Editing a Nanobody Against the YolD-like Protein of Acholeplasma laidlawii

An asparagine in a loop just past the end of a helix marks this site on the YolD-like protein of Acholeplasma laidlawii. Nearby lie an isoleucine from that helix, a phenylalanine and a short stretch of strand. The binder was a nanobody of 113 residues, numbered here sequentially along its chain. All structures and binding outcomes were computational estimates, and none was measured.

Target sequence: MRPYTDRGIIKYSPFDGLAGFVDMMQELRYRLNKKPKPELQEDKLEDMDRIMKSAIQDNKQVTIMYLDDGYVYEYKGFITKLDEINRLLFIDKIKYEINNVIDIIIE

Starting nanobody: QVQLQESGGGLVQPGGSLRLSCAASGTGFGDDSMGWYRQAPGKERELVASINFLGNTNYAESVEGRFTISRDNVKNTLYLQMNSLKPEDTAMYYCRDYWTDSWGQGTQVTVSS

Predicted starting complex, target first:
């Protein structure tokens, strides 16, 4: 699923009638349904660290849940790099900031 | 981009052995995570074996104990040693670099009497 790009534009056009109203309401619904970044408990963060390292050790595929602009997405792949200093997790060719990863499981 | 070229396929009798090679070239390659996939006619492409940036390996259940993935980082070459080959191992074998999402053109392995 492709994330929605938020341009910060809300267009109001009364003379467009119902079509313009529907577009405005869809844009508002997108903005209002954004989820805040969850504050993960320390034991959850320790669990995710163990799972990442176990997946690297056993070279197992993982699925992550990743927060982007208020929406949660999933991706499944192999960990190709872990940069603990810069807090980056690479899965296949995709770079993820660990702070935005809210869950990880081994497949 | 990494360019991948497989070789070493061919016709072999059941119980035989083959060693596939995948030569990697181009800028930016190194200890990339890599894998071997295969696709038999009428089937989906499936993972056979993979090796990650630390050298840790994973194998499909159907080949574990018979196939060995290895890598020579000096030559930038990935290998698949295939022993005790069975007719069901017949497929086109592909090399993949996960970091660049690059694939080779494939090498055919045919196991038949």
């Amino acid at each position: 699923m492709r994330p929605y790009t938020d341009r910060g534009i809300i267009k109001y056009s009364p003379f467009d009638g119902l079509a313009g109203f529907v577009d405005m309401m869809q844009e508002l619904r997108y903005r209002l349904n954004k989820k805040p970044k969850p504050e993960l408990q320390e034991d959850k963060l320790e669990d995710m660290d163990r799972i990442m390292k176990s997946a690297i050790q056993d070279n197992k595929q993982v699925t992550i849940m990743y927060l982007d602009d208020g929406y949660v997405y999933e991706y499944k792949g192999f960990i190709t790099k872990l940069d603990e200093i810069n807090r980056l997790l690479f899965i296949d060719k995709i770079k993820y900031e660990i702070n935005n990863v809210i869950d990880i499981i081994i497949e | 981009q990494v360019q991948l070229q497989e070789s070493g396929g061919g016709l072999v009798q059941p119980g035989g052995s083959l060693r596939l090679s995948c030569a990697a070239s181009g800028t930016g390659f190194g200890d990339d995570s890599m894998g071997w996939y295969r696709q038999a006619p009428g089937k989906e492409r499936e993972l056979v074996a993979s090796i990650n940036f630390l050298g840790n390996t994973n194998y499909a259940e159907s080949v574990e104990g018979r196939f060995t993935i290895s890598r020579d980082n000096v030559k930038n070459t990935l290998y698949l040693q295939m022993n005790s080959l069975k007719p069901e191992d017949t497929a086109m074998y592909y090399c993949r670099d996960y970091w660049t999402d690059s694939w080779g053109q494939g090498t055919q392995v045919t196991v038949s009497s």

In the starting model, the nanobody's CDR2 loop lay against target I56, Q57 and N59 and reached the strand at T80 and K81. CDR3 met target F78, T80, K81, F90, D92 and K93, while CDR1 residue S33 touched T80 and framework residue L47 touched F78. Each step edited the working design, the best found so far, and was compared with it.

Step 1. N52V and T57S were made together in CDR2. Binder N52 had hydrogen-bonded to the backbone of target I56 and rested against N59, whereas binder T57 only grazed target D58 and N59. The pair ranked far lower and was discarded. The variant had no reliable binding pose. Valine cannot form a side-chain hydrogen bond, making N52V the likelier cause, although the edits were not separated.

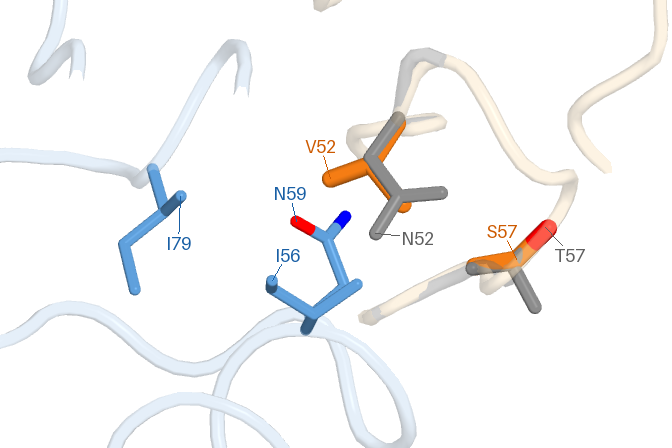
N52V and T57S are laid onto the earlier pose near target I56, N59 and I79, with old side chains gray, new ones orange and target residues blue. In every panel, a dashed line is a polar contact in that particular model; only those that persist from model to model count as bonds in the text.

Step 2. F53L replaced a CDR2 ring that lay against target I56, T80 and K81. The result was a large predicted loss, so phenylalanine stayed. The model could not place the variant with confidence. Leucine is also hydrophobic, but it probably lacked the reach and flat face needed to span helix and strand.

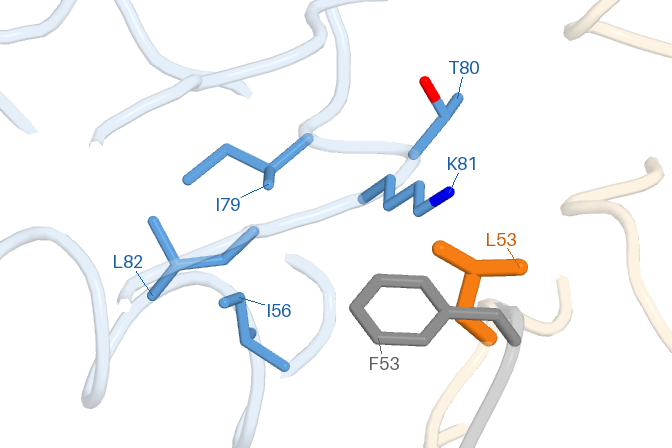
F53L is superimposed on the earlier pose beside target I56, I79, T80, K81 and L82.

Step 3. S50P and F53E were combined in CDR2. Binder S50 had hydrogen-bonded to target N59 through both backbone and side chain, and F53 covered target I56, T80 and K81. The calculation strongly disfavored the pair, and neither edit was kept. No dependable pose emerged. Proline lacks both the hydroxyl and the backbone NH of serine, while glutamate puts a charge where a ring had packed. Either could have been responsible.

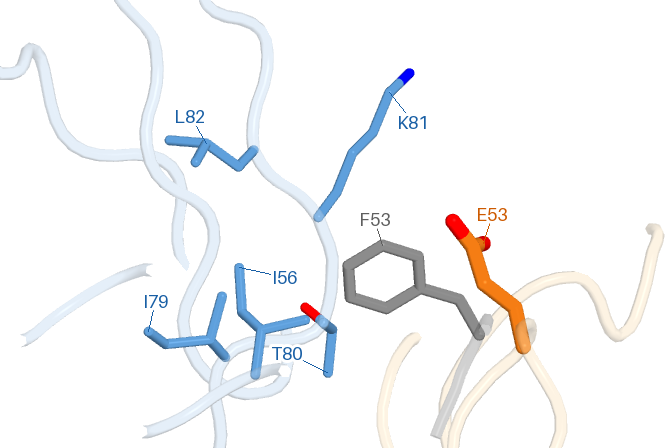
F53E is overlaid on the earlier pose with target I56, I79, T80, K81 and L82.

Step 4. N56L altered a CDR2 asparagine that hydrogen-bonded to the backbone of target I56 and Q57, leaned on Q57 and used its own backbone to bond to N59. The variant underperformed in silico and was dropped. Its placement was uncertain. Leucine is close to asparagine in size, which suggested that the polar amide mattered at this helix end.

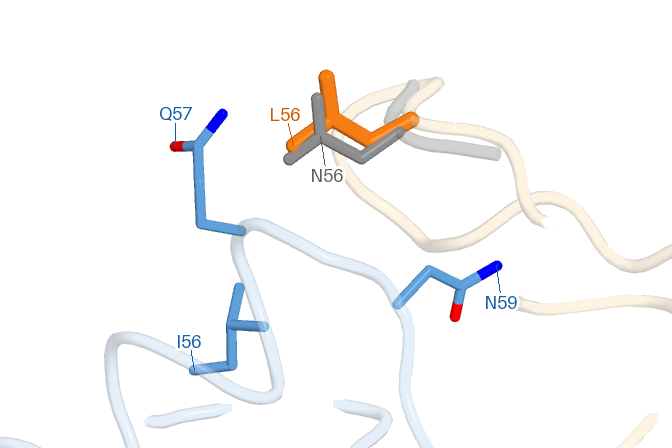
N56L is shown with target I56, Q57 and N59.

Step 5. F53Y added a hydroxyl to the ring resting on target I56, T80 and K81. It ranked higher and entered the working design. Tyrosine preserved that packing and added a hydrogen bond to the backbone of target L82. The likely advantage was that the ring still fitted while its hydroxyl found a partner on the strand.

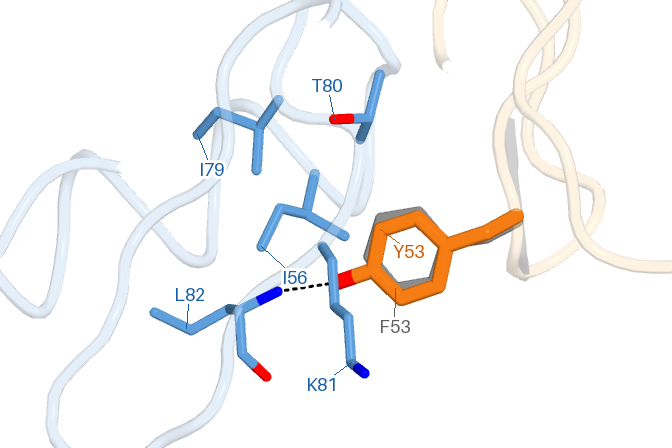
F53Y is shown among target I56, I79, T80, K81 and L82.

Step 6. W99N and T100F changed neighboring CDR3 positions. Binder W99 had packed against target T80, K81 and F90, and T100 had no lasting contact. Together they gave a predicted gain, and both were carried forward. N99 retained only the contact with T80, and F100 just brushed target K93. These sparse contacts did not explain the gain, and neither edit could be credited alone.

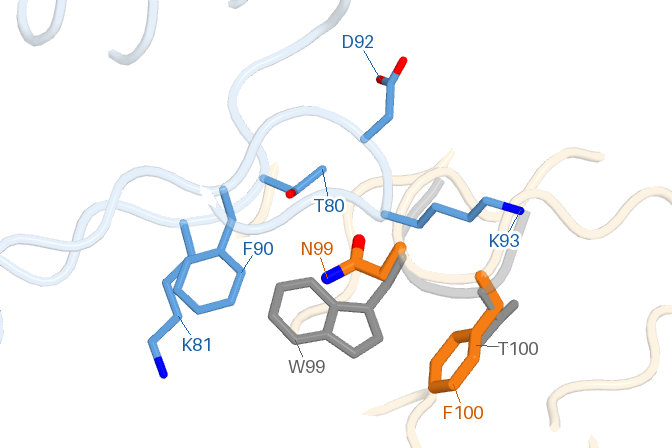
W99N and T100F are shown with target T80, K81, F90, D92 and K93.

Step 7. N56R put a long, positive side chain in place of the asparagine bonded to the target's backbone at the helix end. It underperformed badly in silico, and binder N56 was retained. Arginine still lay against target Q57, hydrogen-bonded to it and kept the backbone bond to N59. However, the bonds to the backbone of I56 and Q57 were gone. A bond from a flexible side chain was apparently a poor substitute.

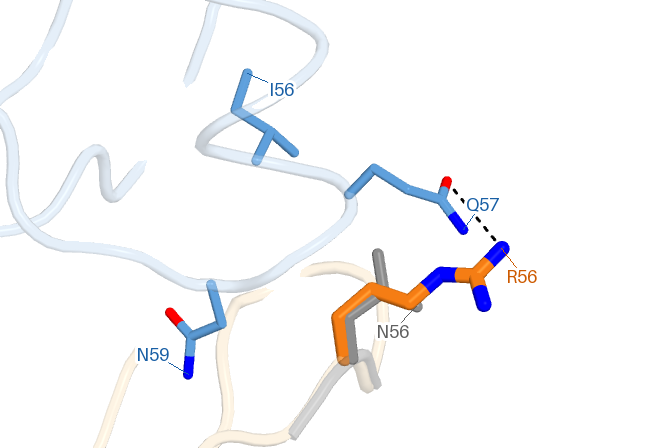
N56R appears beside target I56, Q57 and N59.

Step 8. N56D exchanged the same amide, with its bonds to the backbone of target I56 and Q57, for a carboxylate. The predicted loss was large, and the working design stood. The variant found no convincing pose. Aspartate has nearly the same shape but cannot donate a side-chain hydrogen bond to the carbonyls exposed at a helix end. Taken with leucine and arginine, this suggested a need for a short, neutral donor.

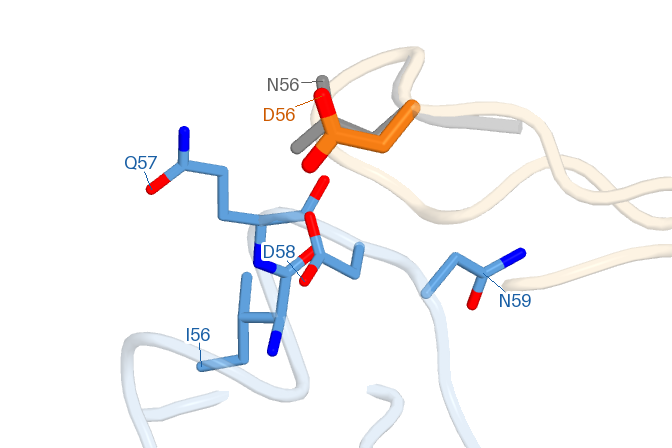
N56D is placed on the earlier pose near target I56, Q57, D58 and N59.

Step 9. N99T edited the CDR3 asparagine that rested on target T80. The calculation disfavored it, so asparagine remained. Threonine made only glancing contact with target T80, D92 and K93. Its shorter, branched side chain may have sat less snugly against T80.

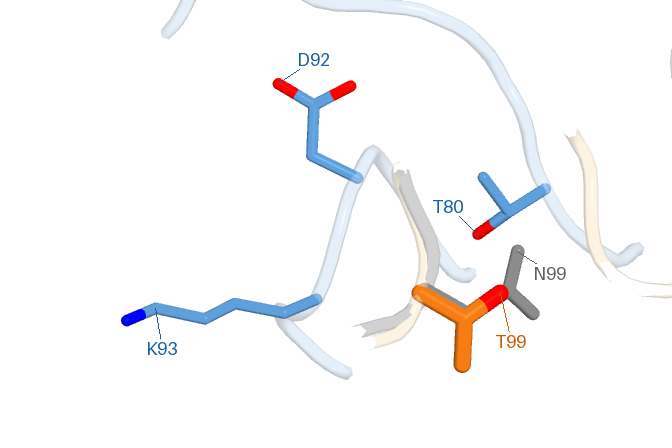
N99T is shown with target T80, D92 and K93.

Step 10. N99H introduced a ring at the same position, where asparagine touched target T80. This variant ranked lower and was set aside. Histidine left T80 and only skimmed target D92 and K93, while binder D101 lost its packing against K93. Both replacements of asparagine had thus weakened the T80 contact, a plausible shared cause.

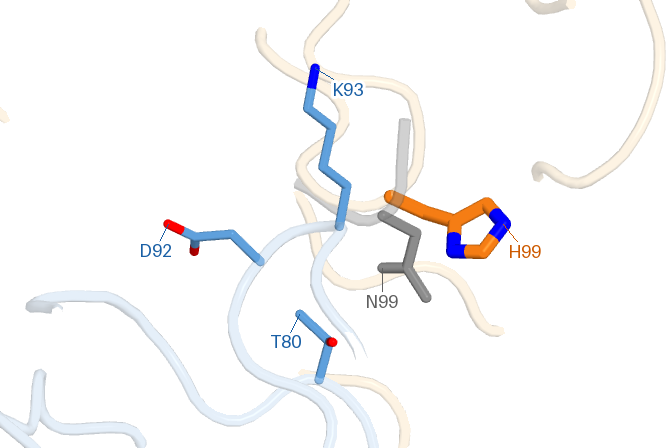
N99H is drawn near target T80, D92 and K93.

Step 11. I51H replaced a CDR2 residue that made only faint contact with target N59. The ranking was essentially unchanged, and isoleucine was kept. Histidine touched N59 just as lightly, so this side chain probably contributed little to the interface.

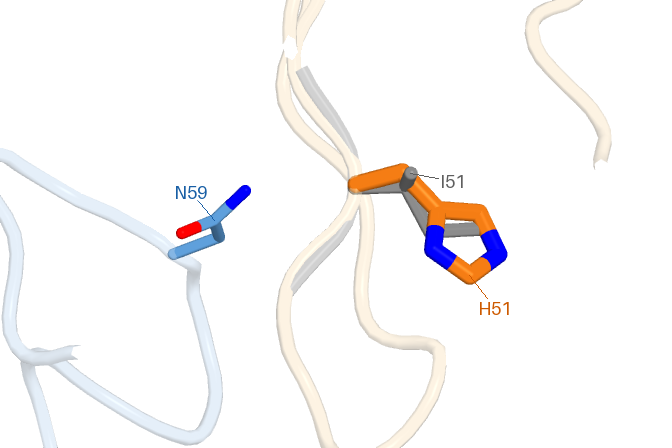
I51H is shown next to target N59.

Step 12. F100W enlarged the CDR3 ring that brushed target K93. The variant performed about equally in silico and was not adopted. Tryptophan had no persistent target contact. The position seemed too peripheral for a larger ring to help.

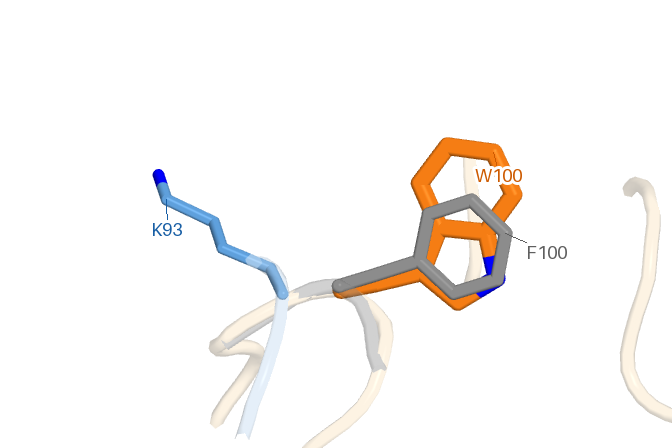
F100W is shown with target K93.

Step 13. S33G removed the CDR1 side chain that lay against target T80. A large predicted loss followed, and serine stayed. The variant could not be positioned reliably. Glycine may have left a gap beside T80 or made the binder's backbone too flexible.

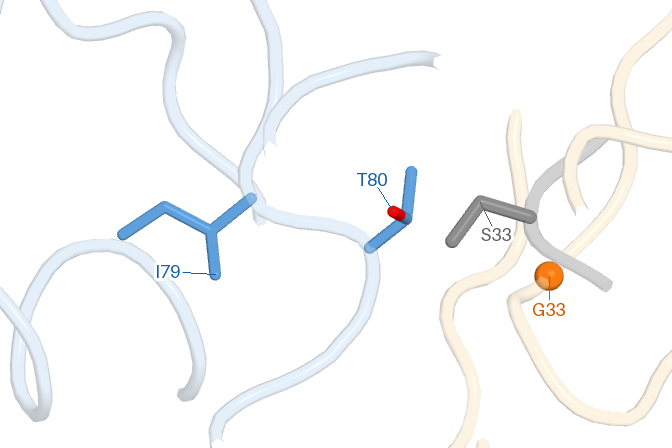
S33G is drawn beside target I79 and T80.

Step 14. N58F changed a CDR2 asparagine that, in the working design, packed against target N59 and hydrogen-bonded to its backbone. It ranked much lower and was rejected. The modelled pose was unreliable. Phenylalanine could not supply that bond, and its bulk may have crowded the target's polar loop.

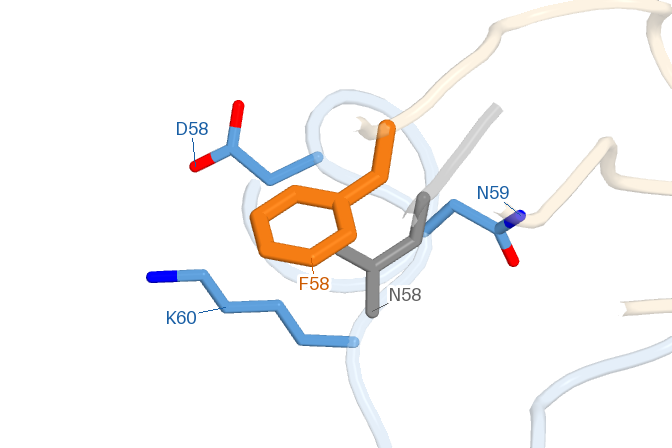
N58F is shown with target D58, N59 and K60.

Step 15. Y98H altered a CDR3 residue that packed against target F78 and D92 and shared a backbone-to-backbone hydrogen bond with K93. The calculation favored the edit, and it joined the working design. Histidine kept the F78 contact and the K93 bond but no longer touched D92. A smaller ring may have fitted more comfortably, though no new contact accounted for the gain.

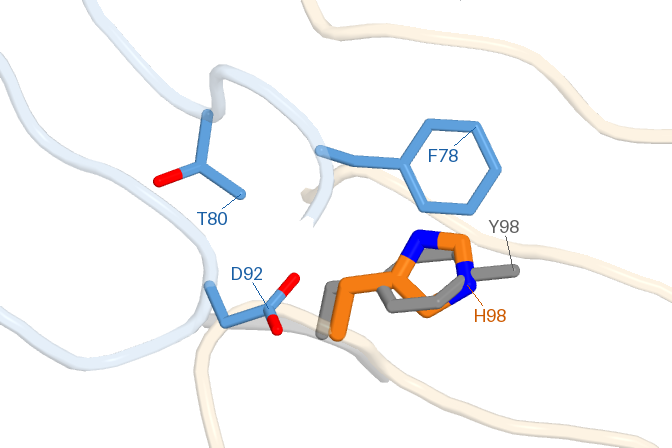
Y98H is shown among target F78, T80 and D92.

Step 16. N52Q lengthened by one methylene the CDR2 side chain that bonded to the backbone of target I56 and rested on N59. It was strongly disfavored by the calculation, leaving the working design intact. No trustworthy pose was found. Glutamine retains the amide but probably carried it beyond its partner. With the earlier valine variant, this suggested that both polarity and length mattered.

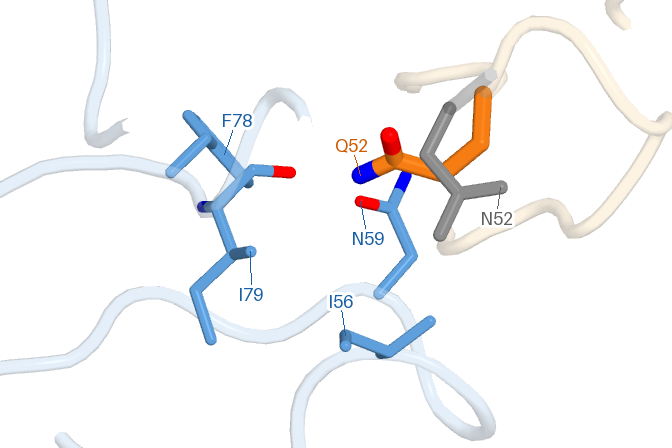
N52Q is laid onto the earlier pose with target I56, N59, F78 and I79.

The best design overall came from step 15 and carried F53Y, Y98H, W99N and T100F. It ranked far higher than the starting nanobody, although confidence in its predicted interface was only moderate.

Final nanobody: QVQLQESGGGLVQPGGSLRLSCAASGTGFGDDSMGWYRQAPGKERELVASINYLGNTNYAESVEGRFTISRDNVKNTLYLQMNSLKPEDTAMYYCRDHNFDSWGQGTQVTVSS

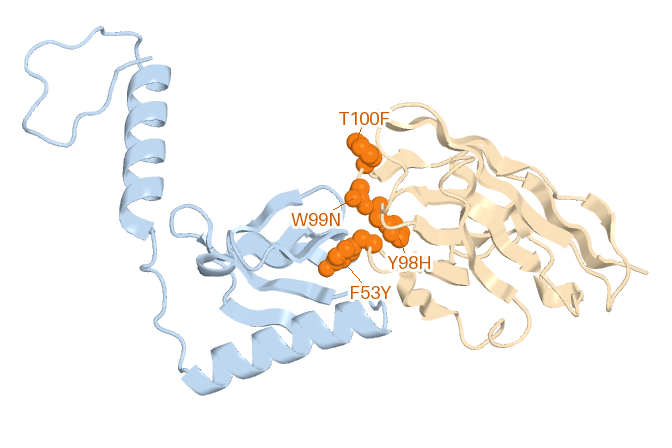
The whole final complex is shown with the target pale blue, the binder pale orange and the side chains that differ from the start as orange spheres.

The predictions favored short polar side chains around the target's helix end and N59. Binder N52 and N56 bonded to the backbone of target I56, while binder S50 and N58 met target N59 and L54 packed against I56. Position 53 did best with an aromatic ring across target I56, T80 and K81, particularly tyrosine, whose hydroxyl reached the backbone of L82. Target T80 was best served by serine at binder position 33 and asparagine at 99. Histidine at 98 joined binder L47 and S50 against target F78, and its backbone bonded to K93, which binder D101 also touched. Binder positions 51 and 100 tolerated the single edits tried.

The calculations argued against a longer side chain at binder position 52, hydrophobic or charged replacements at 56, and a bulky ring at 58. They also disfavored leucine at 53, glycine at 33, and threonine or histidine at 99. Above all, the predictions favored preserving CDR2's hydrogen bonds to the target's backbone.